Designing a minibinder against an RNase activity regulator domain

The target is the Regulator of ribonuclease activity B domain-containing protein from Pseudomonadota.

Target sequence: MISFNLKADEIKSDSDFPDDENGRVLLQMKERGDDLSKPRKIDFVVIFLNHSSAELFASHFKKLGYEVIINNSKTIDTHPWDVIIQKNMIPTHRDITVFEDELGEYAATMSGRTDGWGGFVQQK

Starting binder sequence: MNEYESLFIDKSLFKPFELLSKEELAELDKIAGELISNAKSKEEYGAAHSAIKKAVRKRAEEKLQ

Predicted structure:
């Protein structure tokens, strides 16, 4: 199969903020003065029922080279164990969403799920 | 990090989303930034994240009463 793509036909430059949770958060960051083109450390949170699942999940990402923090937050009764994965990145909608999905797919094998992400505002 | 602009944006702040005003979210973002910036160990860093989630939920629950 041969497909033809014009280099300029991908005109989605105005769609940096899709209408989903991540797009709305990124828009709020921008509205508060964040220069989203700058890399920064993003904390991704994944939550688990028990410590052993959190440790197994954390061990996997530590081996991949990430800084990882485990915390017993008790903020959600069914999943009181937090694993925080820190990734230095430019927070584009695509890259945030792809990594969040990767975390969620792996977490689901251990009855875990993602619970958000955050980072510091970077000024121009 | 710029201390004058130490806002830590956290996606979890937007989950109780429609309940909190723009001003309340900005205050929580500032508190979050202070908690994270002041953490001096991995243990304190994890606790800061827990405190942020608890603060967000507490304020959202107050709106429902």

Every structure and change in binding described here is computed, not measured.

Problem: How does the binder replacement D10F change affinity for the target?

Solution: It is predicted to raise it. On the binder's strand, D10 only grazes target W117 and G118, whereas F10 rests against target V45. A nonpolar ring probably suits that valine better than a carboxylate does. This becomes the working design.

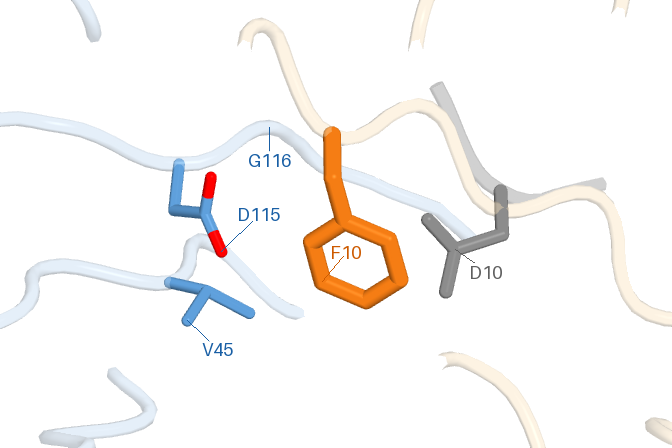
D10F near target V45, D115 and G116, with the old binder laid onto the new pose, the old side chain gray, the new one orange and target residues blue. Throughout, dashed lines are the polar contacts of just the one model drawn; a bond that most other predictions lack is treated as absent in the text.

Problem: Does K42D strengthen, weaken or preserve binding?

Solution: It preserves it, by this prediction. In binder helix 3, D42 keeps the contact with target I69 but loses lysine's salt bridge to target E67, which therefore seems to matter little. The working design keeps K42.

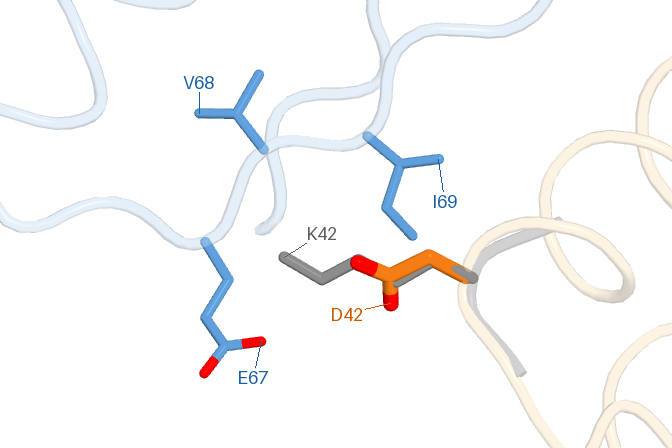
K42D beside target E67, V68 and I69.

Problem: Are E5N, I36V and R57P worth making together?

Solution: Probably not; binding is predicted to fall. Loop residue N5 gains a hydrogen bond to the target's V121 backbone, V36 in helix 2 still meets target F120, and P57 loses faint contacts with target T75 and I76. Proline may disturb helix 3, or valine may cover F120 less well. None is kept.

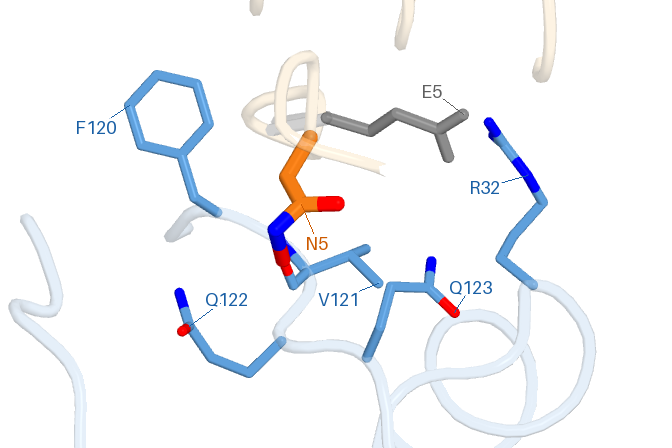
E5N near target R32, F120 and V121.

Problem: Is a design with F10E, S12F and R57L better, worse or the same?

Solution: Worse, as modelled. F12 in the binder's loop reaches target I76, and L57 stays marginal. E10 trades the contact with target V45 for a place near target D115, where like charges may repel, though its share of the loss is not isolated. The working design stands.

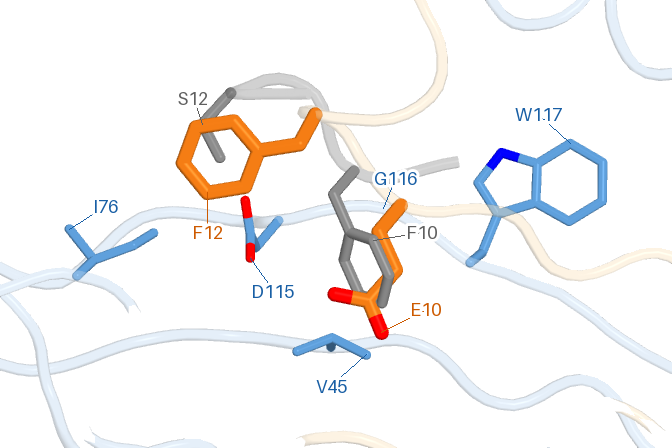
F10E and S12F with target V45, I76 and D115.

Problem: How does S6F change affinity?

Solution: The prediction is a rise. Strand residue S6 hardly reaches target F120, but F6 lies across target D43, G118, G119 and F120. The glycines plausibly leave a flat surface for the ring. Binder I9 and K11 gain contacts with target W117 and D115 respectively, while F10 leaves target V45. F6 is carried forward.

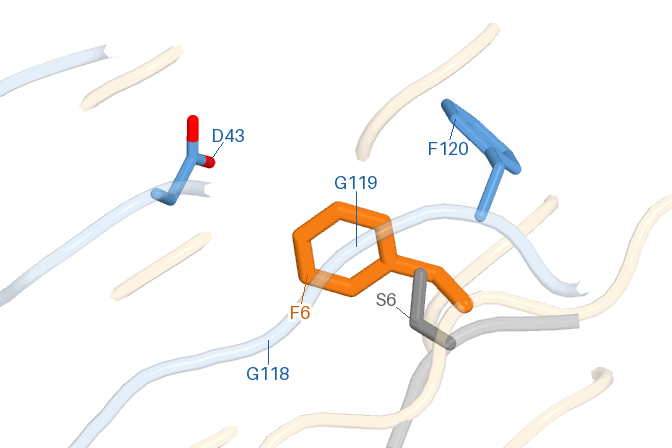
S6F with target D43, G118, G119 and F120.

Problem: Do F6S, Y45R and H49Y together strengthen, weaken or preserve binding?

Solution: They greatly weaken predicted binding. Restoring S6 undoes the previous gain, which likely explains part of the fall. In helix 3, R45 exchanges hydrogen bonds to target D43 and Q86 for a salt bridge to D43, while Y49 keeps histidine's contacts with target D43 and I84. All are discarded.

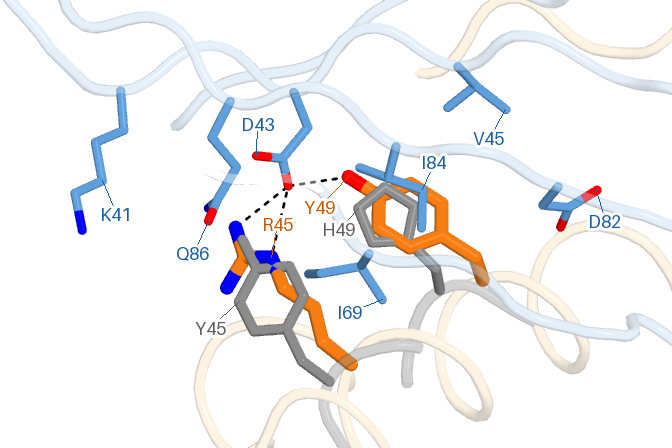
Y45R and H49Y among target D43, I69, I84 and Q86.

Problem: Is it worth combining F14R and S50L?

Solution: Probably, yes; a gain in binding is predicted. In helix 1, F14 lies against target E21 and R24, whereas R14 pairs its positive charge with E21. In helix 3, L50 gives up a hydrogen bond to target N71 and touches target T75 as well as S73. Either could be responsible, and both join the working design.

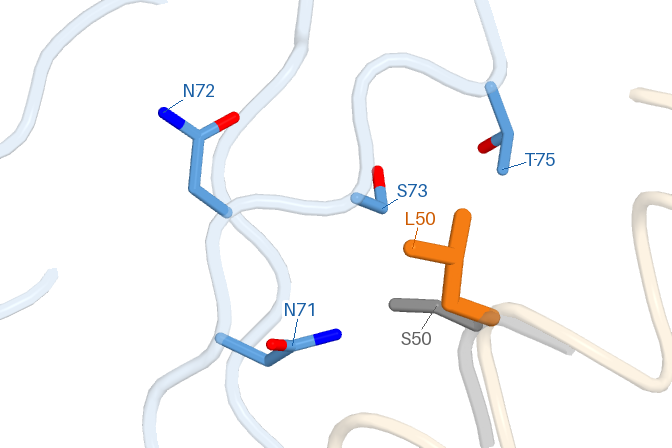
S50L beside target N71, S73 and T75.

Problem: Is I36A better than, worse than or the same as the working design?

Solution: Far worse, by prediction. A36 still touches target F120, but binder K11 and Y45 lose their respective hydrogen bonds to target T114 and Q86, even as binder F8 gains contacts. Isoleucine's bulk may both cover F120 and brace the surrounding interface. I36 stays.

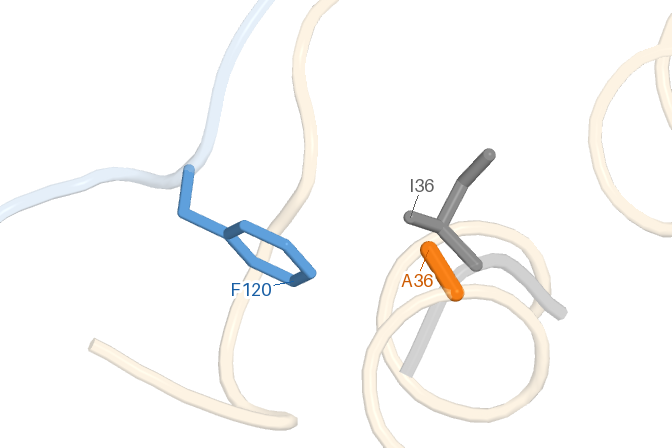
I36A beside target F120.

Problem: What does L50S do to affinity?

Solution: It is expected to leave it about unchanged. Serine regains the hydrogen bond to target N71 and gives up target T75, apparently an even trade. This suggests that R14 supplied the earlier gain. The working design retains L50.

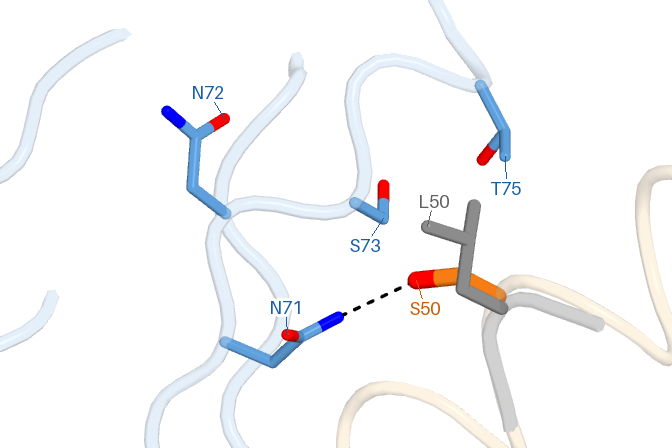
L50S near target N71, S73 and T75.

Problem: Do L25I, D29Y and L50S together strengthen, weaken or preserve binding?

Solution: They strengthen it, as computed. In helix 2, position 25 has no lasting target contact either way, and Y29 replaces a salt bridge to target R32 with glancing contacts to target Q28 and R32. S50 again bonds to target N71. Since L50S alone is neutral, the helix 2 replacements probably contribute, but their contacts do not explain how. All three are adopted.

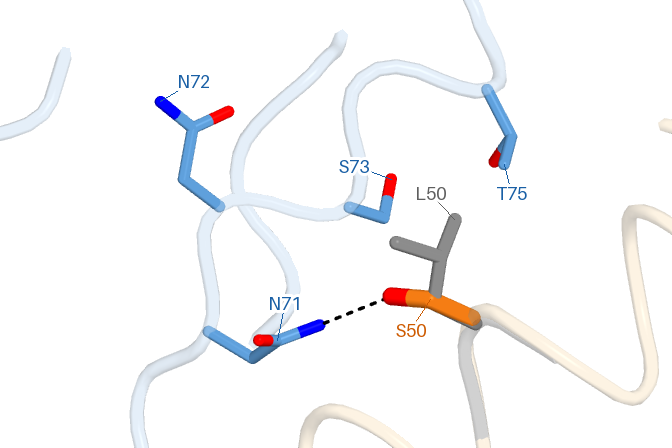
L50S with target N71, N72, S73 and T75.

Problem: Would F6K, F10L and K11Y be worthwhile together?

Solution: Probably not; predicted binding falls steeply. K6 loses nearly all of the ring's contacts, and L10 settles against target W117. Loop residue Y11 moves to target E21 and V25, abandoning lysine's salt bridge to target E100 and hydrogen bonds to T114 and D115. The strand appears to slip, since binder L7 replaces E5 as the backbone partner of target V121. The working design is unchanged.

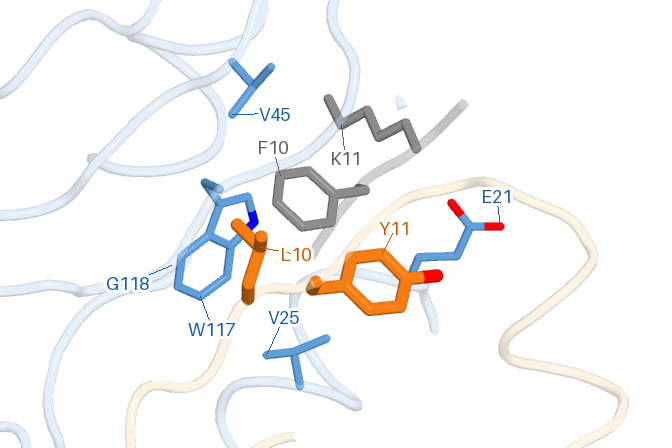
K11Y and F10L near target E21, V25 and W117, with the old binder laid onto the new pose.

Problem: Is a design with I9Y, G33L and H49L better, worse or the same?

Solution: Much worse, as modelled. On the strand, Y9 keeps the backbone bond to target W117 but loses isoleucine's close fit against target N22, G116 and W117. L33 in helix 2 makes no stable target contact, and L49 touches target I84 but cannot hydrogen-bond to D43. Any of these might contribute, and none is retained.

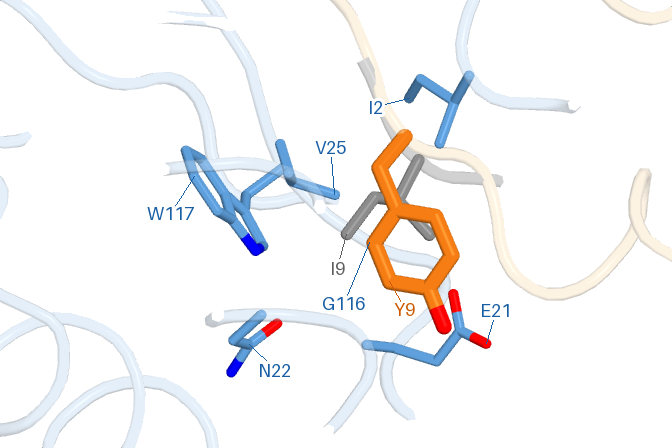
I9Y among target E21, N22, V25 and W117.

Problem: How do F6I and K11E together change affinity?

Solution: They are predicted to lower it. I6 no longer reaches target D43. E11 keeps its backbone bonds to target D115, but loses the salt bridge to target E100 and sits near the similarly charged target E21. Lost packing and repulsion are both plausible causes. The pair is dropped.

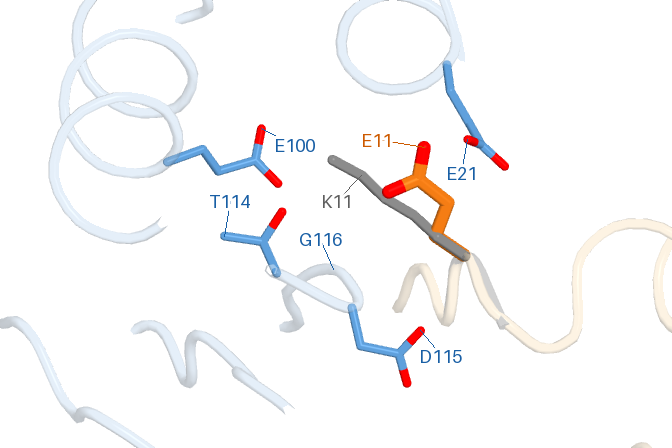
K11E near target E21, E100 and D115.

Problem: Do F8E, S12T and L13V strengthen, weaken or preserve binding?

Solution: They weaken it sharply, by this prediction. E8 puts a charge on the strand against target W117 and G118, T12 keeps serine's hydrogen bonds to target D115, and the shorter loop residue V13 loses target I76. Partly burying a carboxylate and losing a nonpolar contact could both be costly. The working design stands.

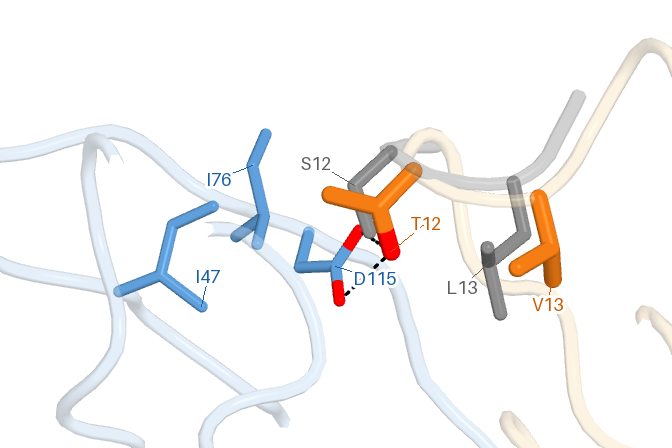
S12T and L13V with target I47, I76 and D115.

Problem: Is it worth making L7D and L13D?

Solution: Probably not; weaker binding is expected. Strand residue L7 nestles against V25, Q28, M29 and R32 of a target helix. D7 keeps M29 and forms a salt bridge to R32, but loses the other packing and approaches acidic target D34. D13 loses target I76. Both sites seem to prefer nonpolar side chains, though the effects are not separated. The leucines remain.

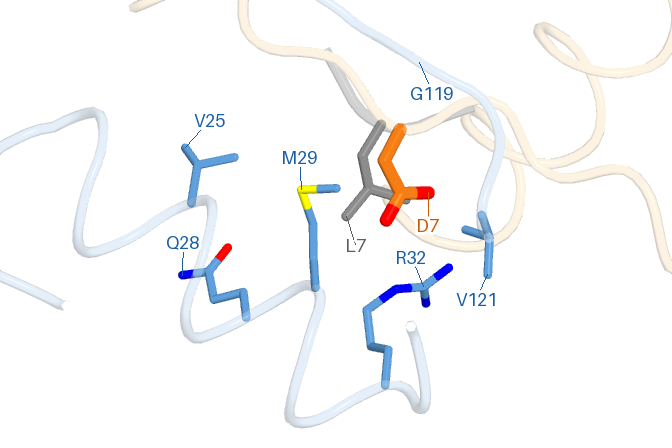
L7D among target V25, Q28, M29 and R32.

Problem: Is F6I alone better than, worse than or the same as the working design?

Solution: Worse, by prediction. I6 touches target G118, G119 and F120 but misses D43, suggesting that the ring's reach and flatness matter beyond its nonpolar character. This replacement could also account for the earlier loss alongside K11E. F6 stays.

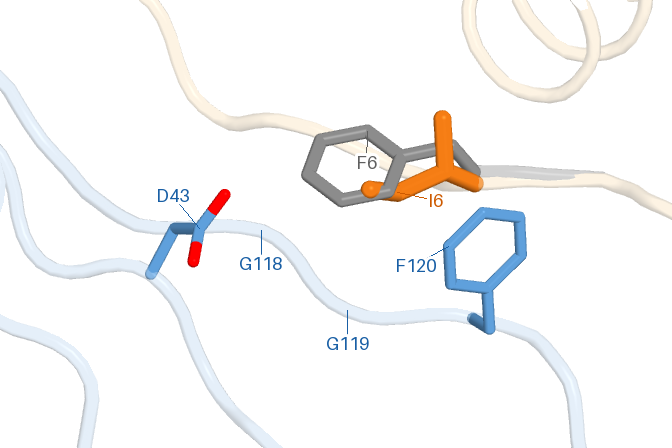
F6I with target D43, G118, G119 and F120.

Problem: How does S12Q change affinity?

Solution: Little change is predicted. Q12 preserves the loop's contacts with target I76 and D115 and adds a hydrogen bond to target T75. The cost of ordering a longer side chain may offset that bond. S12 is kept.

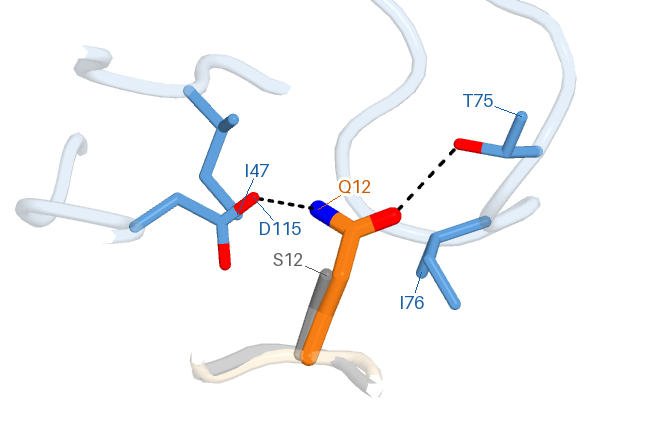
S12Q near target T75, I76 and D115.

The best design overall carries S6F, D10F, F14R, L25I and D29Y. It is predicted to bind far better than the start, with a confidently modelled interface.

Final sequence: MNEYEFLFIFKSLRKPFELLSKEEIAELYKIAGELISNAKSKEEYGAAHSAIKKAVRKRAEEKLQ

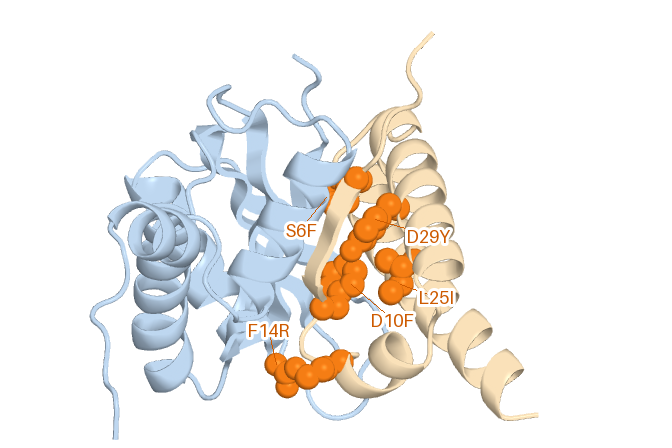
The final complex, with the target pale blue, the binder pale orange and side chains that differ from the start as orange spheres.

The predictions favor a binder whose strand and flanking loops pair with the target backbone from D115 to V121. The clearest preference is for phenylalanine at binder position 6, spanning target D43 and G118 to F120. Nonpolar L7 and I9 lie against the target helix and L13 meets target I76, although their support comes from combined replacements. F10 helps when introduced but ends with little contact. Positive side chains at 11 and 14 appear to suit target E100 and E21.

On the binder's other helices, the predictions favor bulky, nonpolar I36 against target F120, and the best design keeps Y45 and H49 hydrogen-bonded to target D43 and K53 paired with target D82 and D115. Binder positions 12, 42 and 50 tolerate the single replacements tried. The predictions argue against shrinking I36 or removing the ring at 6 and, less certainly, against acidic residues at 7, 8, 10, 11 and 13, which face nonpolar or already acidic parts of the target.